Designing an antibody Fv against a Burkholderiales DUF2917 protein

The surface this antibody covered on the DUF2917 domain-containing protein from Burkholderiales centred on a leucine-rich β-strand, flanked by neighbouring strands and loops bearing polar and charged side chains. Nothing here was measured: the structures were predicted, and every effect on binding was a computational judgement of the modelled interface.

Target sequence: MPARRHQEHTMLIDVPRTRLLLQRGQISRLPEARATHLCSASGTLWITIDHDSRDIVLEPGQCFVVQTDEAVTVSALSGPAVLDLRPAAAGARQ

Starting Fv: VH: QVQLVQSGAEVKKPGSSVKVSCKASGYTFTNYFSSWVRQAPGQGLEYLGIILPLYLLINYNEKFKGRVTITADKSTSTAYMELSSLRSEDTAVYYCARDNTGSYGDDKYDNVWGQGTMVTVSS VL: DVVMTQSPLSLPVTLGQPASISCRSSQSFDDEDALRFFYWFQQRPGQSPRRLIYEASNLDSGVPDRFSGSGSGTDFTLKISRVEAEDVGVYYCMQLFNNQGTFGQGTKLEIK

Folding the sequences together gives this model.
């Protein structure tokens, strides 16, 4: 019986997941990424956040949740990497 | 029901700029890539760049970096492409498209192109 | 920079016969997810382009099942099992990485 699943599916369809293939040293800048899960689907990602001194490194399968309005920069550290962007839509729980 | 409507044809002089608009309707504009592609007369397709308004993710074709600016107005569901320092070789039809490349699972709903905007650069 | 090379550039075909278009990328993507960024487009005379195939082999909505795509690594193929008059146009392969697309030169399909 898909009735309740239909409504939840409709809400989730409006915010698609995005994958980005980054070559070594290429960057992707995300000025508005609050609440987004940034995950490595493959390769090693290096994440920096404006006005934040941390260097965040994601190995495959690891994720980082953006908890700031500051711009985020993601780069492929040691070779090609795939960045998976997962929005924090309703129902996105761990 | 998904539609992209572009602004009208432009005739420009070398050295000037052009800004083409692309009004989206029938879908949640911010959640999909908007891409810009051009086609010179008798030639193939060439990407200019892409924007995903949800994250303000913008990437440009390196050939045009420094001359192209891609923006979006979320309140009007409109994407813009501005090309500066125009040359005669920039004469082309400029297309916007809703592009869901790189997204999981829903690509079958999103292949929509605007009608194209002819930009002619001549002295 | 990535270069996409199509062959042939001109493809005259008899109605009802098969057609095959090849595309080679100058850069190999051996990662399982890299195929997600390979596409085929069709542009009929006087029309805007439209996407036919995404992720190298998946048909877009409304595309007839006589179209198919395959490939891996650097070599990709678009096939039409039986060409119809409506298939006339130019076909482009495209690969998108870091959100930058690169189109092939185009293959003009004509009915002879």
């Amino acid at each position: 019986m898909p009735a309740r699943r239909h409504q939840e599916h409709t809400m989730l369809i409006d915010v698609p997941r995005t994958r980005l293939l980054l070559q070594r040293g290429q960057i992707s800048r995300l000025p508005e990424a609050r609440a987004t899960h940034l995950c490595s689907a493959s390769g090693t990602l290096w994440i920096t956040i404006d006005h934040d001194s941390r260097d965040i490194v994601l190995e495959p399968g690891q994720c980082f949740v953006v908890q700031t309005d500051e711009a985020v920069t993601v780069s492929a550290l040691s070779g090609p990497a795939v960045l998976d962007l997962r929005p924090a839509a309703a129902g996105a729980r761990q | 029901q998904v539609q992209l409507v572009q602004s009208g044809a432009e005739v420009k002089k070398p050295g000037s700029s052009v800004k083409v608009s692309c009004k989206a309707s029938g879908y949640t504009f911010t959640n999909y890539f908007s891409s810009w592609v051009r086609q010179a007369p008798g030639q193939g397709l060439e990407y200019l760049g892409i924007i995903l308004p949800l994250y303000l993710l913008i990437n440009y074709n390196e050939k045009f970096k420094g001359r192209v600016t891609i923006t979006a107005d979320k309140s009007t569901s409109t994407a813009y492409m501005e090309l500066s320092s125009l040359r005669s070789e920039d004469t082309a039809v400029y297309y916007c498209a809703r592009d869901n490349t790189g997204s999981y699972g829903d690509d079958k709903y999103d292949n929509v192109w605007g009608q194209g905007t002819m930009v002619t650069v001549s002295s | 920079d990535v270069v996409m090379t199509q062959s042939p550039l001109s493809l005259p075909v008899t109605l009802g016969q098969p057609a095959s278009i090849s595309c080679r990328s100058s850069q190999s993507f051996d990662d399982e997810d890299a195929l997600r960024f390979f596409y085929w487009f069709q542009q009929r005379p006087g029309q805007s382009p439209r996407r036919l195939i995404y992720e190298a082999s998946n048909l877009d909505s409304g595309v007839p099942d006589r179209f198919s795509g395959s490939g891996s690594g650097t070599d990709f193929t678009l096939k039409i099992s039986r060409v119809e008059a409506e298939d006339v146009g130019v076909y482009y392969c495209m690969q998108l990485f870091n959100n930058q697309g690169t189109f092939g030169q185009g293959t003009k399909l004509e009915i002879k």

HC and LC mark the binder's heavy and light chains, and residues without either label belong to the target. Numbering runs sequentially along each chain rather than following an antibody scheme. At the start, CDR-H3 and CDR-L3 made backbone hydrogen bonds along the Arg17–Leu21 stretch, CDR-L1 covered Leu21 and Val82, and CDR-H2 reached the loop around Glu32. Each mutant was built from, and compared with, the best design so far, called the parent.

1. HC Tyr104→Ser removed a CDR-H3 ring that lay against Arg17 and Arg19, from a residue hydrogen bonded to both. Predicted binding was essentially unchanged, and the parent stayed. Serine only grazed the arginines, while HC Leu52 reached Thr18 and LC Asn98 bonded to the Ile27 backbone, perhaps offsetting the loss.

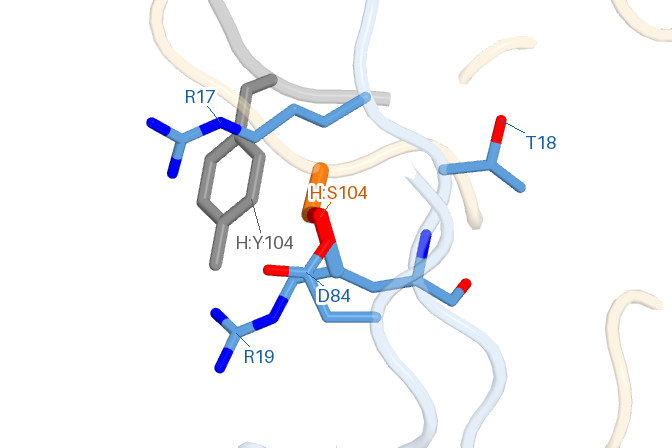
HC Tyr104→Ser beside Arg17, Thr18 and Arg19, with the old side chain gray, the new one orange and target residues blue. The close-ups each come from a single predicted structure, whose polar contacts are dashed; the text follows the consensus of the predictions, so the two can differ.

2. HC Tyr55→Glu changed a CDR-H2 residue that rested on Thr36 and Leu85 and shared a backbone hydrogen bond with Glu32. Predicted affinity decreased sharply, and the edit was dropped. No reliable pose emerged, but trading a ring for a negative charge near hydrophobic Leu85 and acidic Glu32 was plausibly costly.

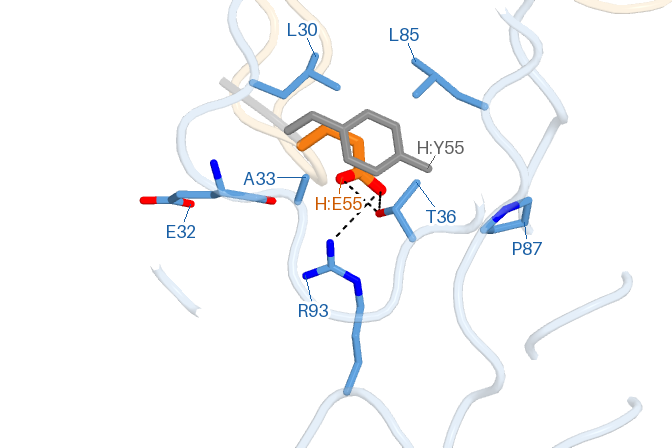
HC Tyr55→Glu with Leu30, Glu32, Thr36 and Leu85.

3. LC Gln27→Ser shortened a CDR-L1 side chain that only brushed Gln23. The calculation was indifferent, so the parent was retained. Serine remained just as peripheral, and a new contact between LC Phe29 and Pro80 brought no evident advantage.

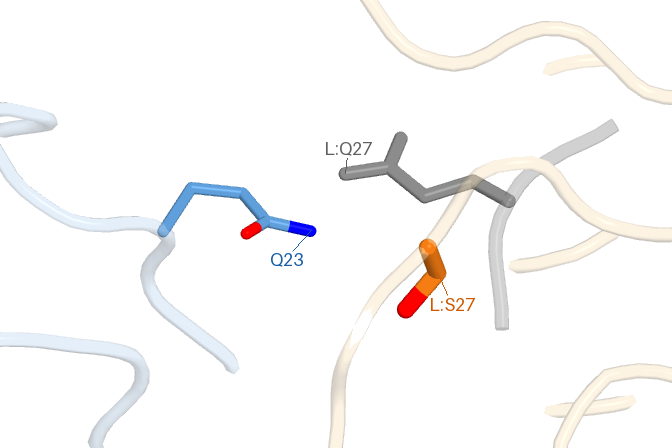
LC Gln27→Ser near Gln23.

4. HC Asn31→Met replaced a CDR-H1 residue at the fringe of Val15 and Pro16. Predicted affinity held about level, and the edit was not kept. Methionine settled against Pro16 and HC Leu52 against Thr18, suggesting that extra packing at this edge was worth little.

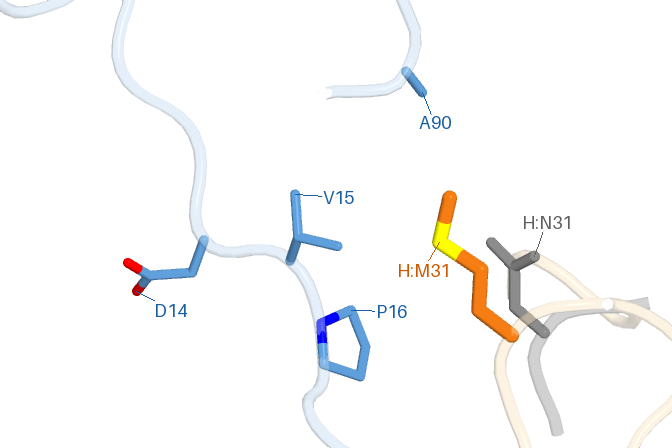
HC Asn31→Met beside Asp14, Val15 and Pro16.

5. HC Leu56→Gly/HC Lys108→Tyr altered a CDR-H2 leucine touching Pro31 and Glu32 and a CDR-H3 lysine with no persistent target contact. Predicted binding was much stronger, and this mutant became the parent. Glycine only skimmed Arg29, Pro31 and Glu32, the new tyrosine stayed off the target, and neighbouring HC Tyr109 met Pro16. Glycine may have eased crowding or backbone strain, or tyrosine may have reshaped CDR-H3, but neither edit was tested alone.

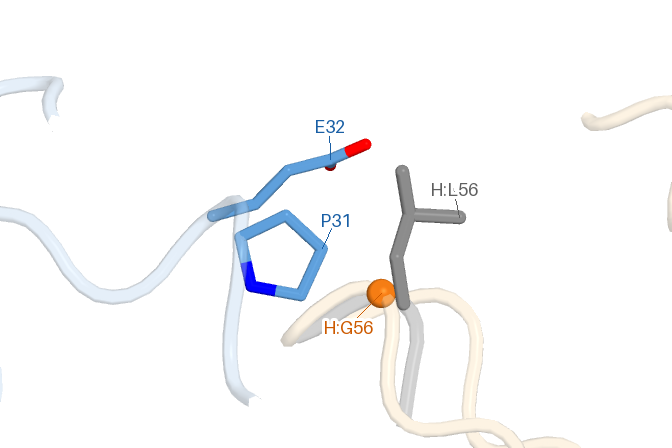
HC Leu56→Gly next to Pro31 and Glu32.

6. LC Phe97→Val trimmed a CDR-L3 side chain lying against Leu21 and Gln23. The calculation favored it, and it was carried forward. Valine kept both contacts, while LC Asn98 bonded to the Gln23 backbone, LC Asp33 bonded to Ser42, and HC Phe33 reached Leu20. The smaller residue probably let the surrounding loops seat better.

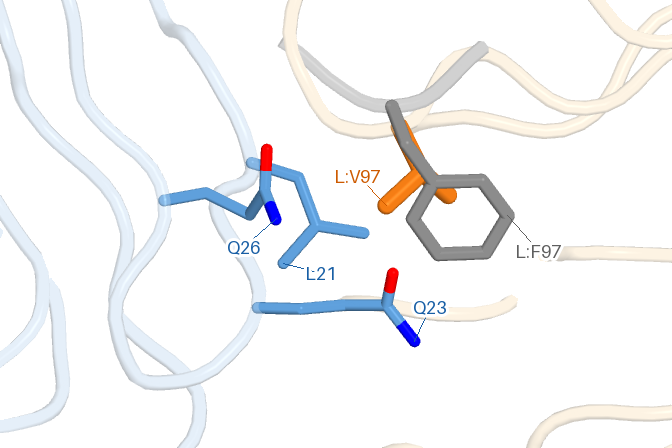
LC Phe97→Val with Leu21, Gln23 and Gln26.

7. HC Tyr55→Ala/LC Asp33→Tyr/LC Asn98→Thr changed the ring on Thr36 and Leu85, the aspartate at Ser42 and Val82, and the asparagine bonded to Leu21 and Gln23. Predicted binding was weaker, and the parent stood. In a shifted pose, alanine touched Leu30 and Ala33 and kept the Glu32 backbone bond, while tyrosine still bonded to Ser42. Threonine bonded to Gln26 in place of the earlier partners, and LC Phe37 left Arg19 and Leu20. A looser hold on the central strand may have mattered, though no single edit could be blamed.

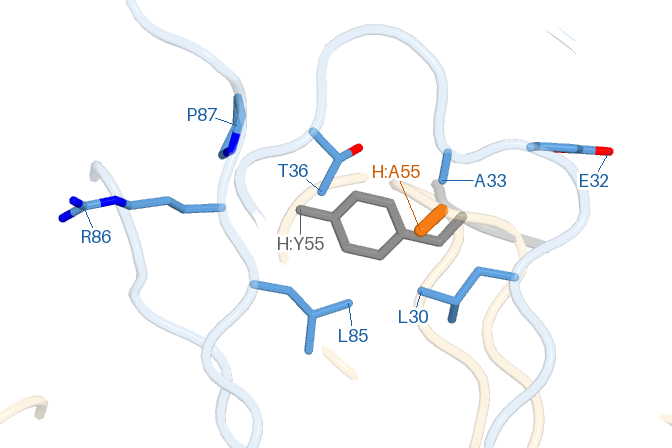
HC Tyr55→Ala among Leu30, Glu32, Ala33, Thr36 and Leu85.

8. HC Gly105→Tyr/LC Asp33→His replaced a CDR-H3 glycine without lasting target contact and the aspartate bonded to Ser42. Predicted affinity decreased, so both edits were discarded. Tyrosine grazed Arg5, and histidine bonded to the Ala41 backbone while touching Ser42 and Val82. The pose moved and LC Asn98 lost its hydrogen bonds to Gln23, a possible cost of either edit.

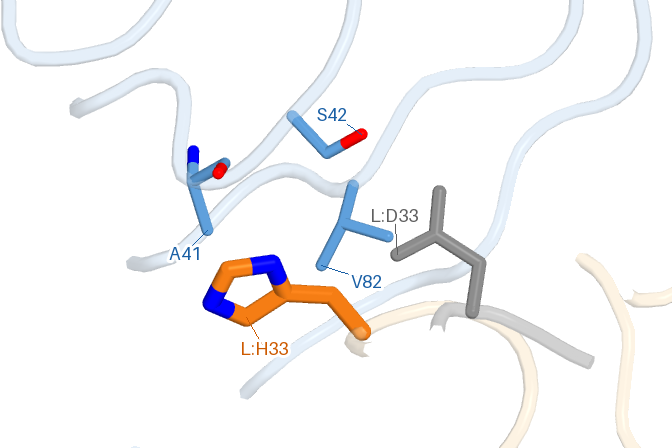
LC Asp33→His near Ala41, Ser42 and Val82, with the old binder superimposed on the new pose.

9. HC Gly105→Ser changed that same noncontacting glycine alone. It was disfavored by the calculation and left behind. Serine found no stable partner on the target either, and HC Tyr109 lost Pro16. Glycine may have permitted a loop shape that larger residues disturbed.

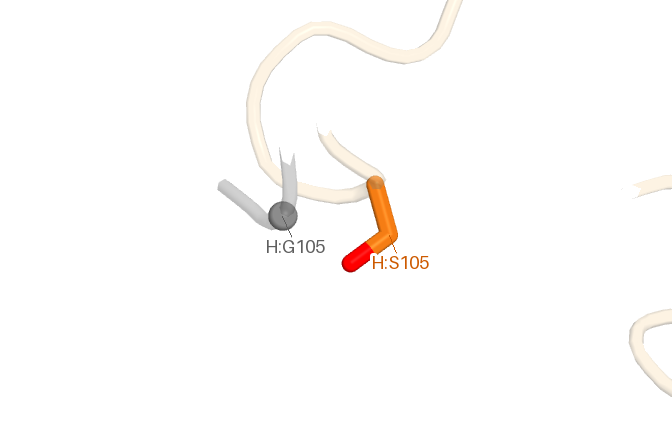
HC Gly105→Ser, with no target residue close enough to draw.

10. LC Asp33→Glu lengthened the acidic side chain at Ser42 and Val82. Predicted binding stayed about the same, as did the parent. Glutamate formed a salt bridge with Arg19 but gave up the Ser42 hydrogen bond. LC Phe29 also left Gln23 and Pro80, and LC Asn98 lost a bond to Gln23, so gains and losses may have cancelled.

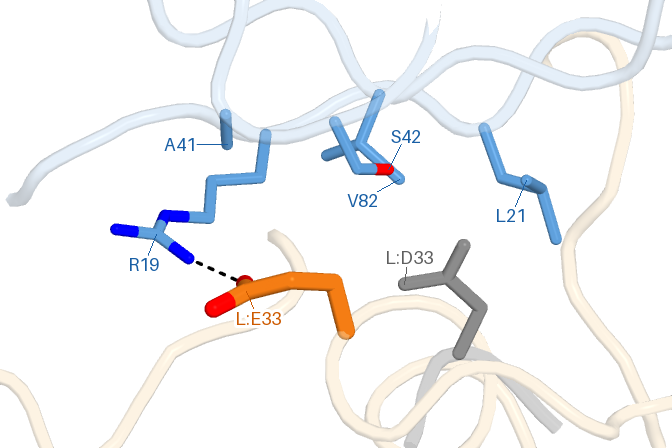
LC Asp33→Glu with Arg19, Ala41, Ser42 and Val82.

11. HC Tyr104→Arg put a positive charge where the ring leaned on Arg17 and Arg19. There was no appreciable change in predicted affinity, and the edit was not adopted. Arginine made no sustained target contact, while HC Leu52 met Thr18. As with serine, the ring appeared dispensable.

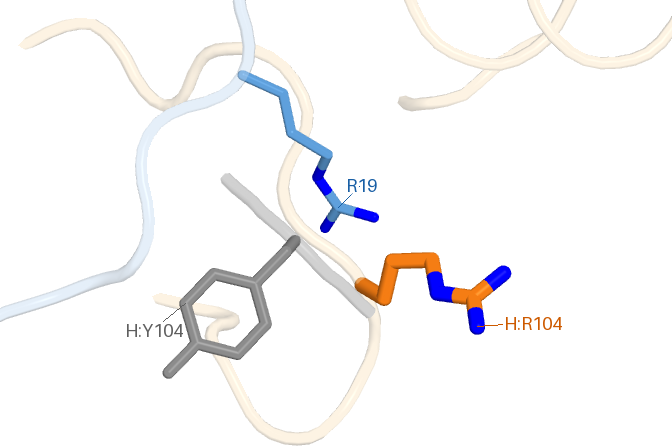
HC Tyr104→Arg and target Arg19, with the old binder overlaid on the new pose.

12. HC Tyr104→Ser/LC Asp33→Glu/LC Asn58→Lys changed the ring on Arg17 and Arg19, the aspartate at Ser42, and a CDR-L2 residue with no regular target contact. Predicted affinity increased, and all three edits entered the parent. Serine brushed Arg19, glutamate lay against Ala41, Ser42 and Val82, and lysine stayed unengaged. Arg19 gained a salt bridge with HC Asp107 and a hydrogen bond to the HC Gly102 backbone, possibly outweighing contacts lost by LC Phe29. The first two edits had been neutral separately, so either the lysine or the combination could have been responsible.

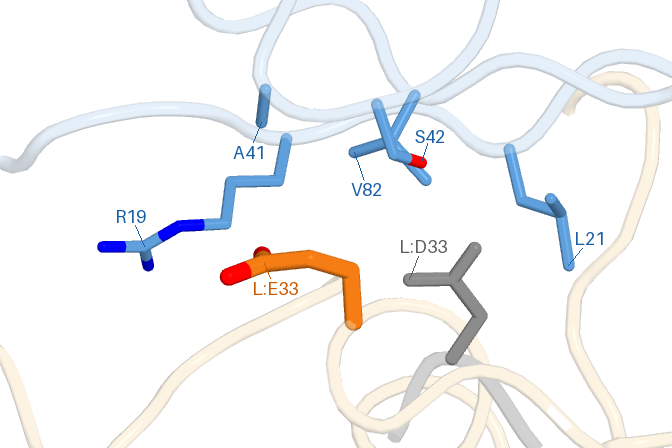
LC Asp33→Glu beside Arg19, Leu21, Ala41, Ser42 and Val82.

13. HC Gly56→Tyr/LC Phe37→Asn replaced the glycine skimming Pro31 and Glu32 and a CDR-L1 ring spanning Arg19, Leu20, Leu21 and Val82. Predicted binding was far weaker, and neither edit survived. Tyrosine touched Glu32, but asparagine scarcely reached Leu21. The pose shifted, and Arg19 lost its links to HC Gly102 and HC Asp107. Removing the central ring was a likely cause, although bulk in CDR-H2 could have contributed.

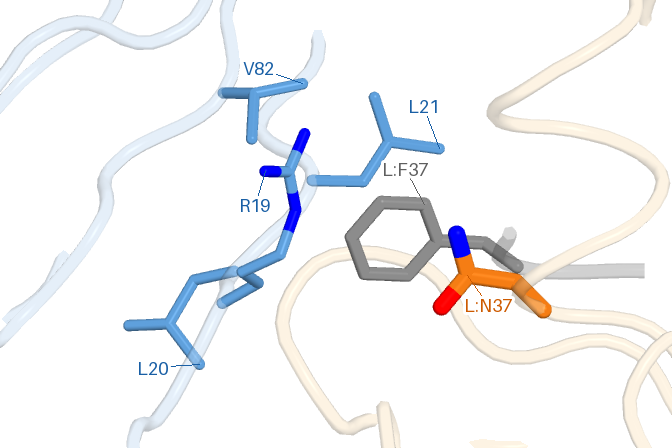
LC Phe37→Asn with Arg19, Leu20, Leu21 and Val82.

14. LC Ala34→Met extended a CDR-L1 residue that hardly reached Leu21. Predicted binding was stronger, making this the parent. Methionine lay across Leu21 and Pro80, LC Phe29 returned to Leu21, and HC Leu57 met Leu20. The flexible nonpolar chain probably covered hydrophobic surface that alanine had left open.

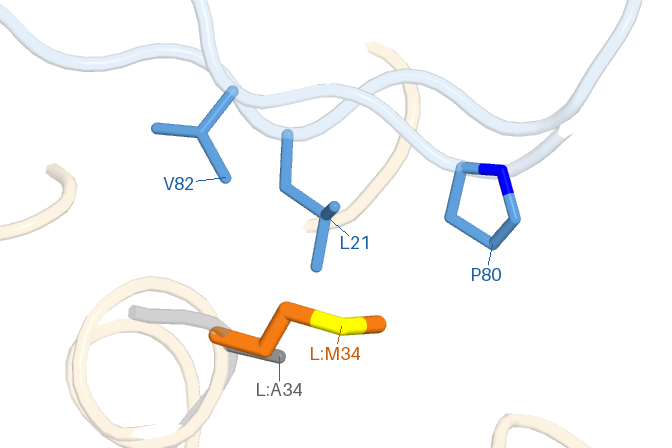
LC Ala34→Met near Leu21, Pro80 and Val82.

15. HC Tyr32→Met/HC Tyr55→Ile/LC Val97→Met changed the residues on Pro16, on Thr36 and Leu85, and on Leu21 and Gln23, respectively. The calculation strongly disfavored the set, and the parent remained. HC Met32 kept Pro16, isoleucine kept Leu85 and the Glu32 backbone bond but lost Thr36, and LC Met97 added Leu22. LC Asn99 came away from Leu20 and Ser28. Loss of the CDR-H2 ring and crowding in CDR-L3 were both plausible causes.

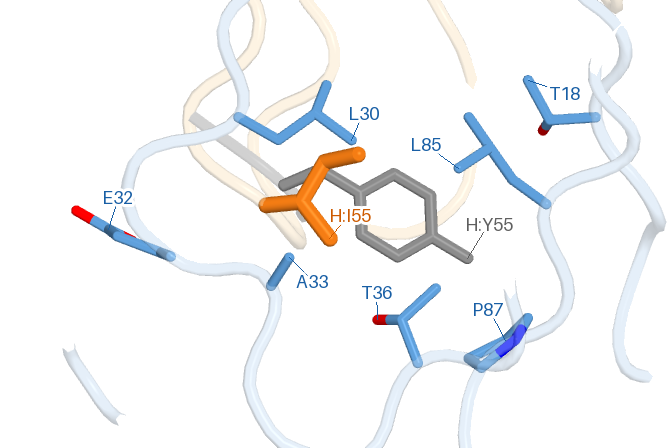
HC Tyr55→Ile with Glu32, Ala33, Thr36 and Leu85.

16. LC Phe37→Leu exchanged the ring over Arg19, Leu20, Leu21 and Val82 for a smaller hydrophobic group. Predicted affinity decreased steeply, so phenylalanine stayed. Leucine held only Leu21, HC Phe33 lost Leu20, and HC Thr101 and HC Gly102 lost hydrogen bonds to Arg19. Hydrophobicity alone seemed insufficient, and the broad, flat ring probably also helped position the strand against the heavy chain.

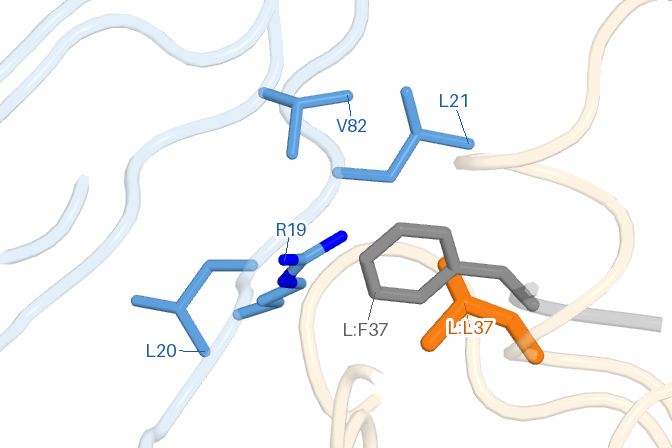
LC Phe37→Leu beside Arg19, Leu20, Leu21 and Val82.

17. HC Gly56→Leu/LC Val97→Leu enlarged the glycine bordering Arg29, Pro31 and Glu32 and the valine on Leu21 and Gln23. Predicted binding was much weaker, and the pair was rejected. HC Leu56 regained Pro31 and Glu32, and LC Leu97 added Leu22 and Gln26. However, HC Tyr55 lost its Glu32 backbone bond, HC Phe33 left Leu20, and LC Phe29 left Leu21. Bulk at either site may have displaced more useful contacts nearby.

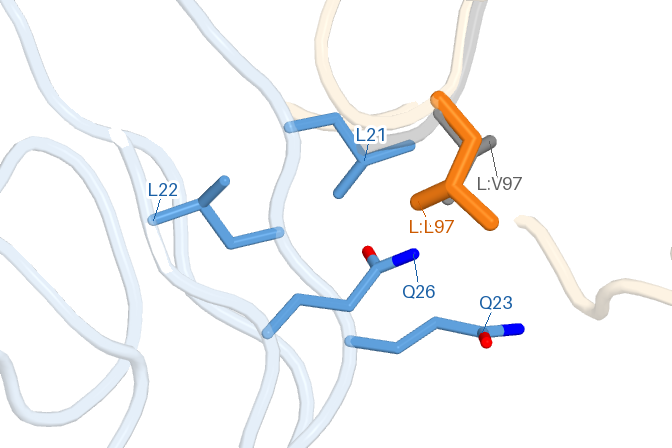
LC Val97→Leu with Leu21, Leu22, Gln23 and Gln26.

18. LC Asn99→Glu added charge to a CDR-L3 position that touched Leu20 and hydrogen bonded to Ser28. The calculation showed no clear preference, and the parent was kept. Glutamate preserved both interactions, which likely explained the tolerance.

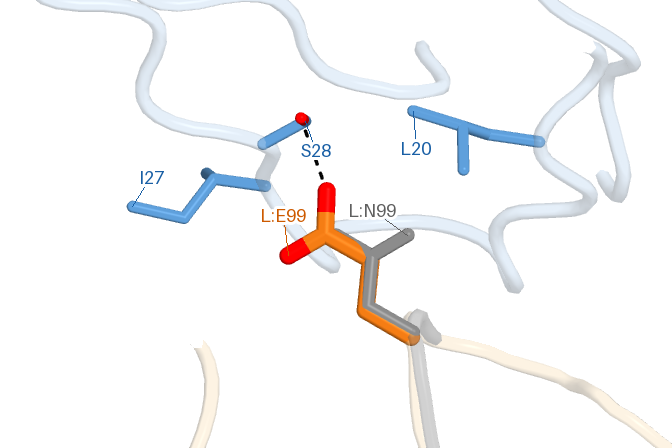
LC Asn99→Glu near Leu20, Ile27 and Ser28.

The best design overall was mutant 14, carrying HC Leu56→Gly/HC Tyr104→Ser/HC Lys108→Tyr and LC Asp33→Glu/LC Ala34→Met/LC Asn58→Lys/LC Phe97→Val. Its interface was modelled with confidence, and its predicted binding was far stronger than that of the starting Fv.

Final Fv: VH: QVQLVQSGAEVKKPGSSVKVSCKASGYTFTNYFSSWVRQAPGQGLEYLGIILPLYGLINYNEKFKGRVTITADKSTSTAYMELSSLRSEDTAVYYCARDNTGSSGDDYYDNVWGQGTMVTVSS VL: DVVMTQSPLSLPVTLGQPASISCRSSQSFDDEEMLRFFYWFQQRPGQSPRRLIYEASKLDSGVPDRFSGSGSGTDFTLKISRVEAEDVGVYYCMQLVNNQGTFGQGTKLEIK

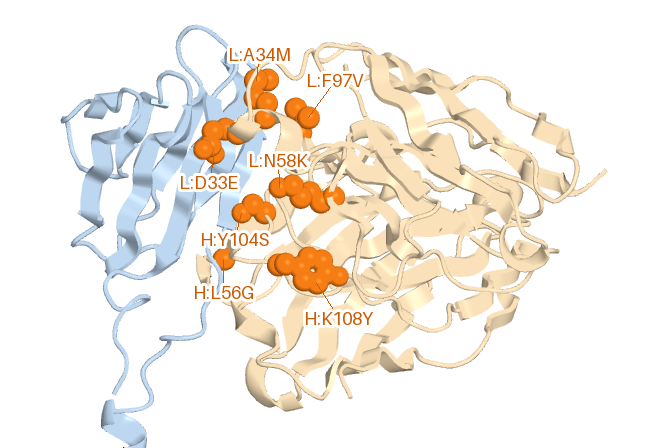
The whole final complex, with the target pale blue, the binder pale orange and side chains differing from the start as orange spheres.

The predictions favored a binder that held the Thr18–Leu21 stretch with both chains. That meant an aromatic ring at LC Phe37, a long nonpolar side chain at LC Met34, and hydrophobic cover from HC Phe33, HC Leu52 and HC Leu57. Polar partners completed the modelled site: HC Thr101, HC Gly102 and acidic HC Asp107 engaged Arg19, LC Asn98 bonded to Leu21 and Gln23, and either asparagine or glutamate at LC 99 served Ser28. Near the Glu32 loop, the preferred design kept HC Tyr55 over Thr36 and Leu85, with HC Lys74 forming a salt bridge to Glu32.

The calculation also favored compact valine at LC 97 and glycine at HC 105. Glycine at HC 56 looked preferable too, though only on evidence from combined edits, while HC 31, HC 104 and LC 27 tolerated the substitutions tried. The changes it argued against were shrinking LC Phe37, putting an acid at HC 55, and adding bulk that gained local contacts while disturbing neighbouring hydrogen bonds.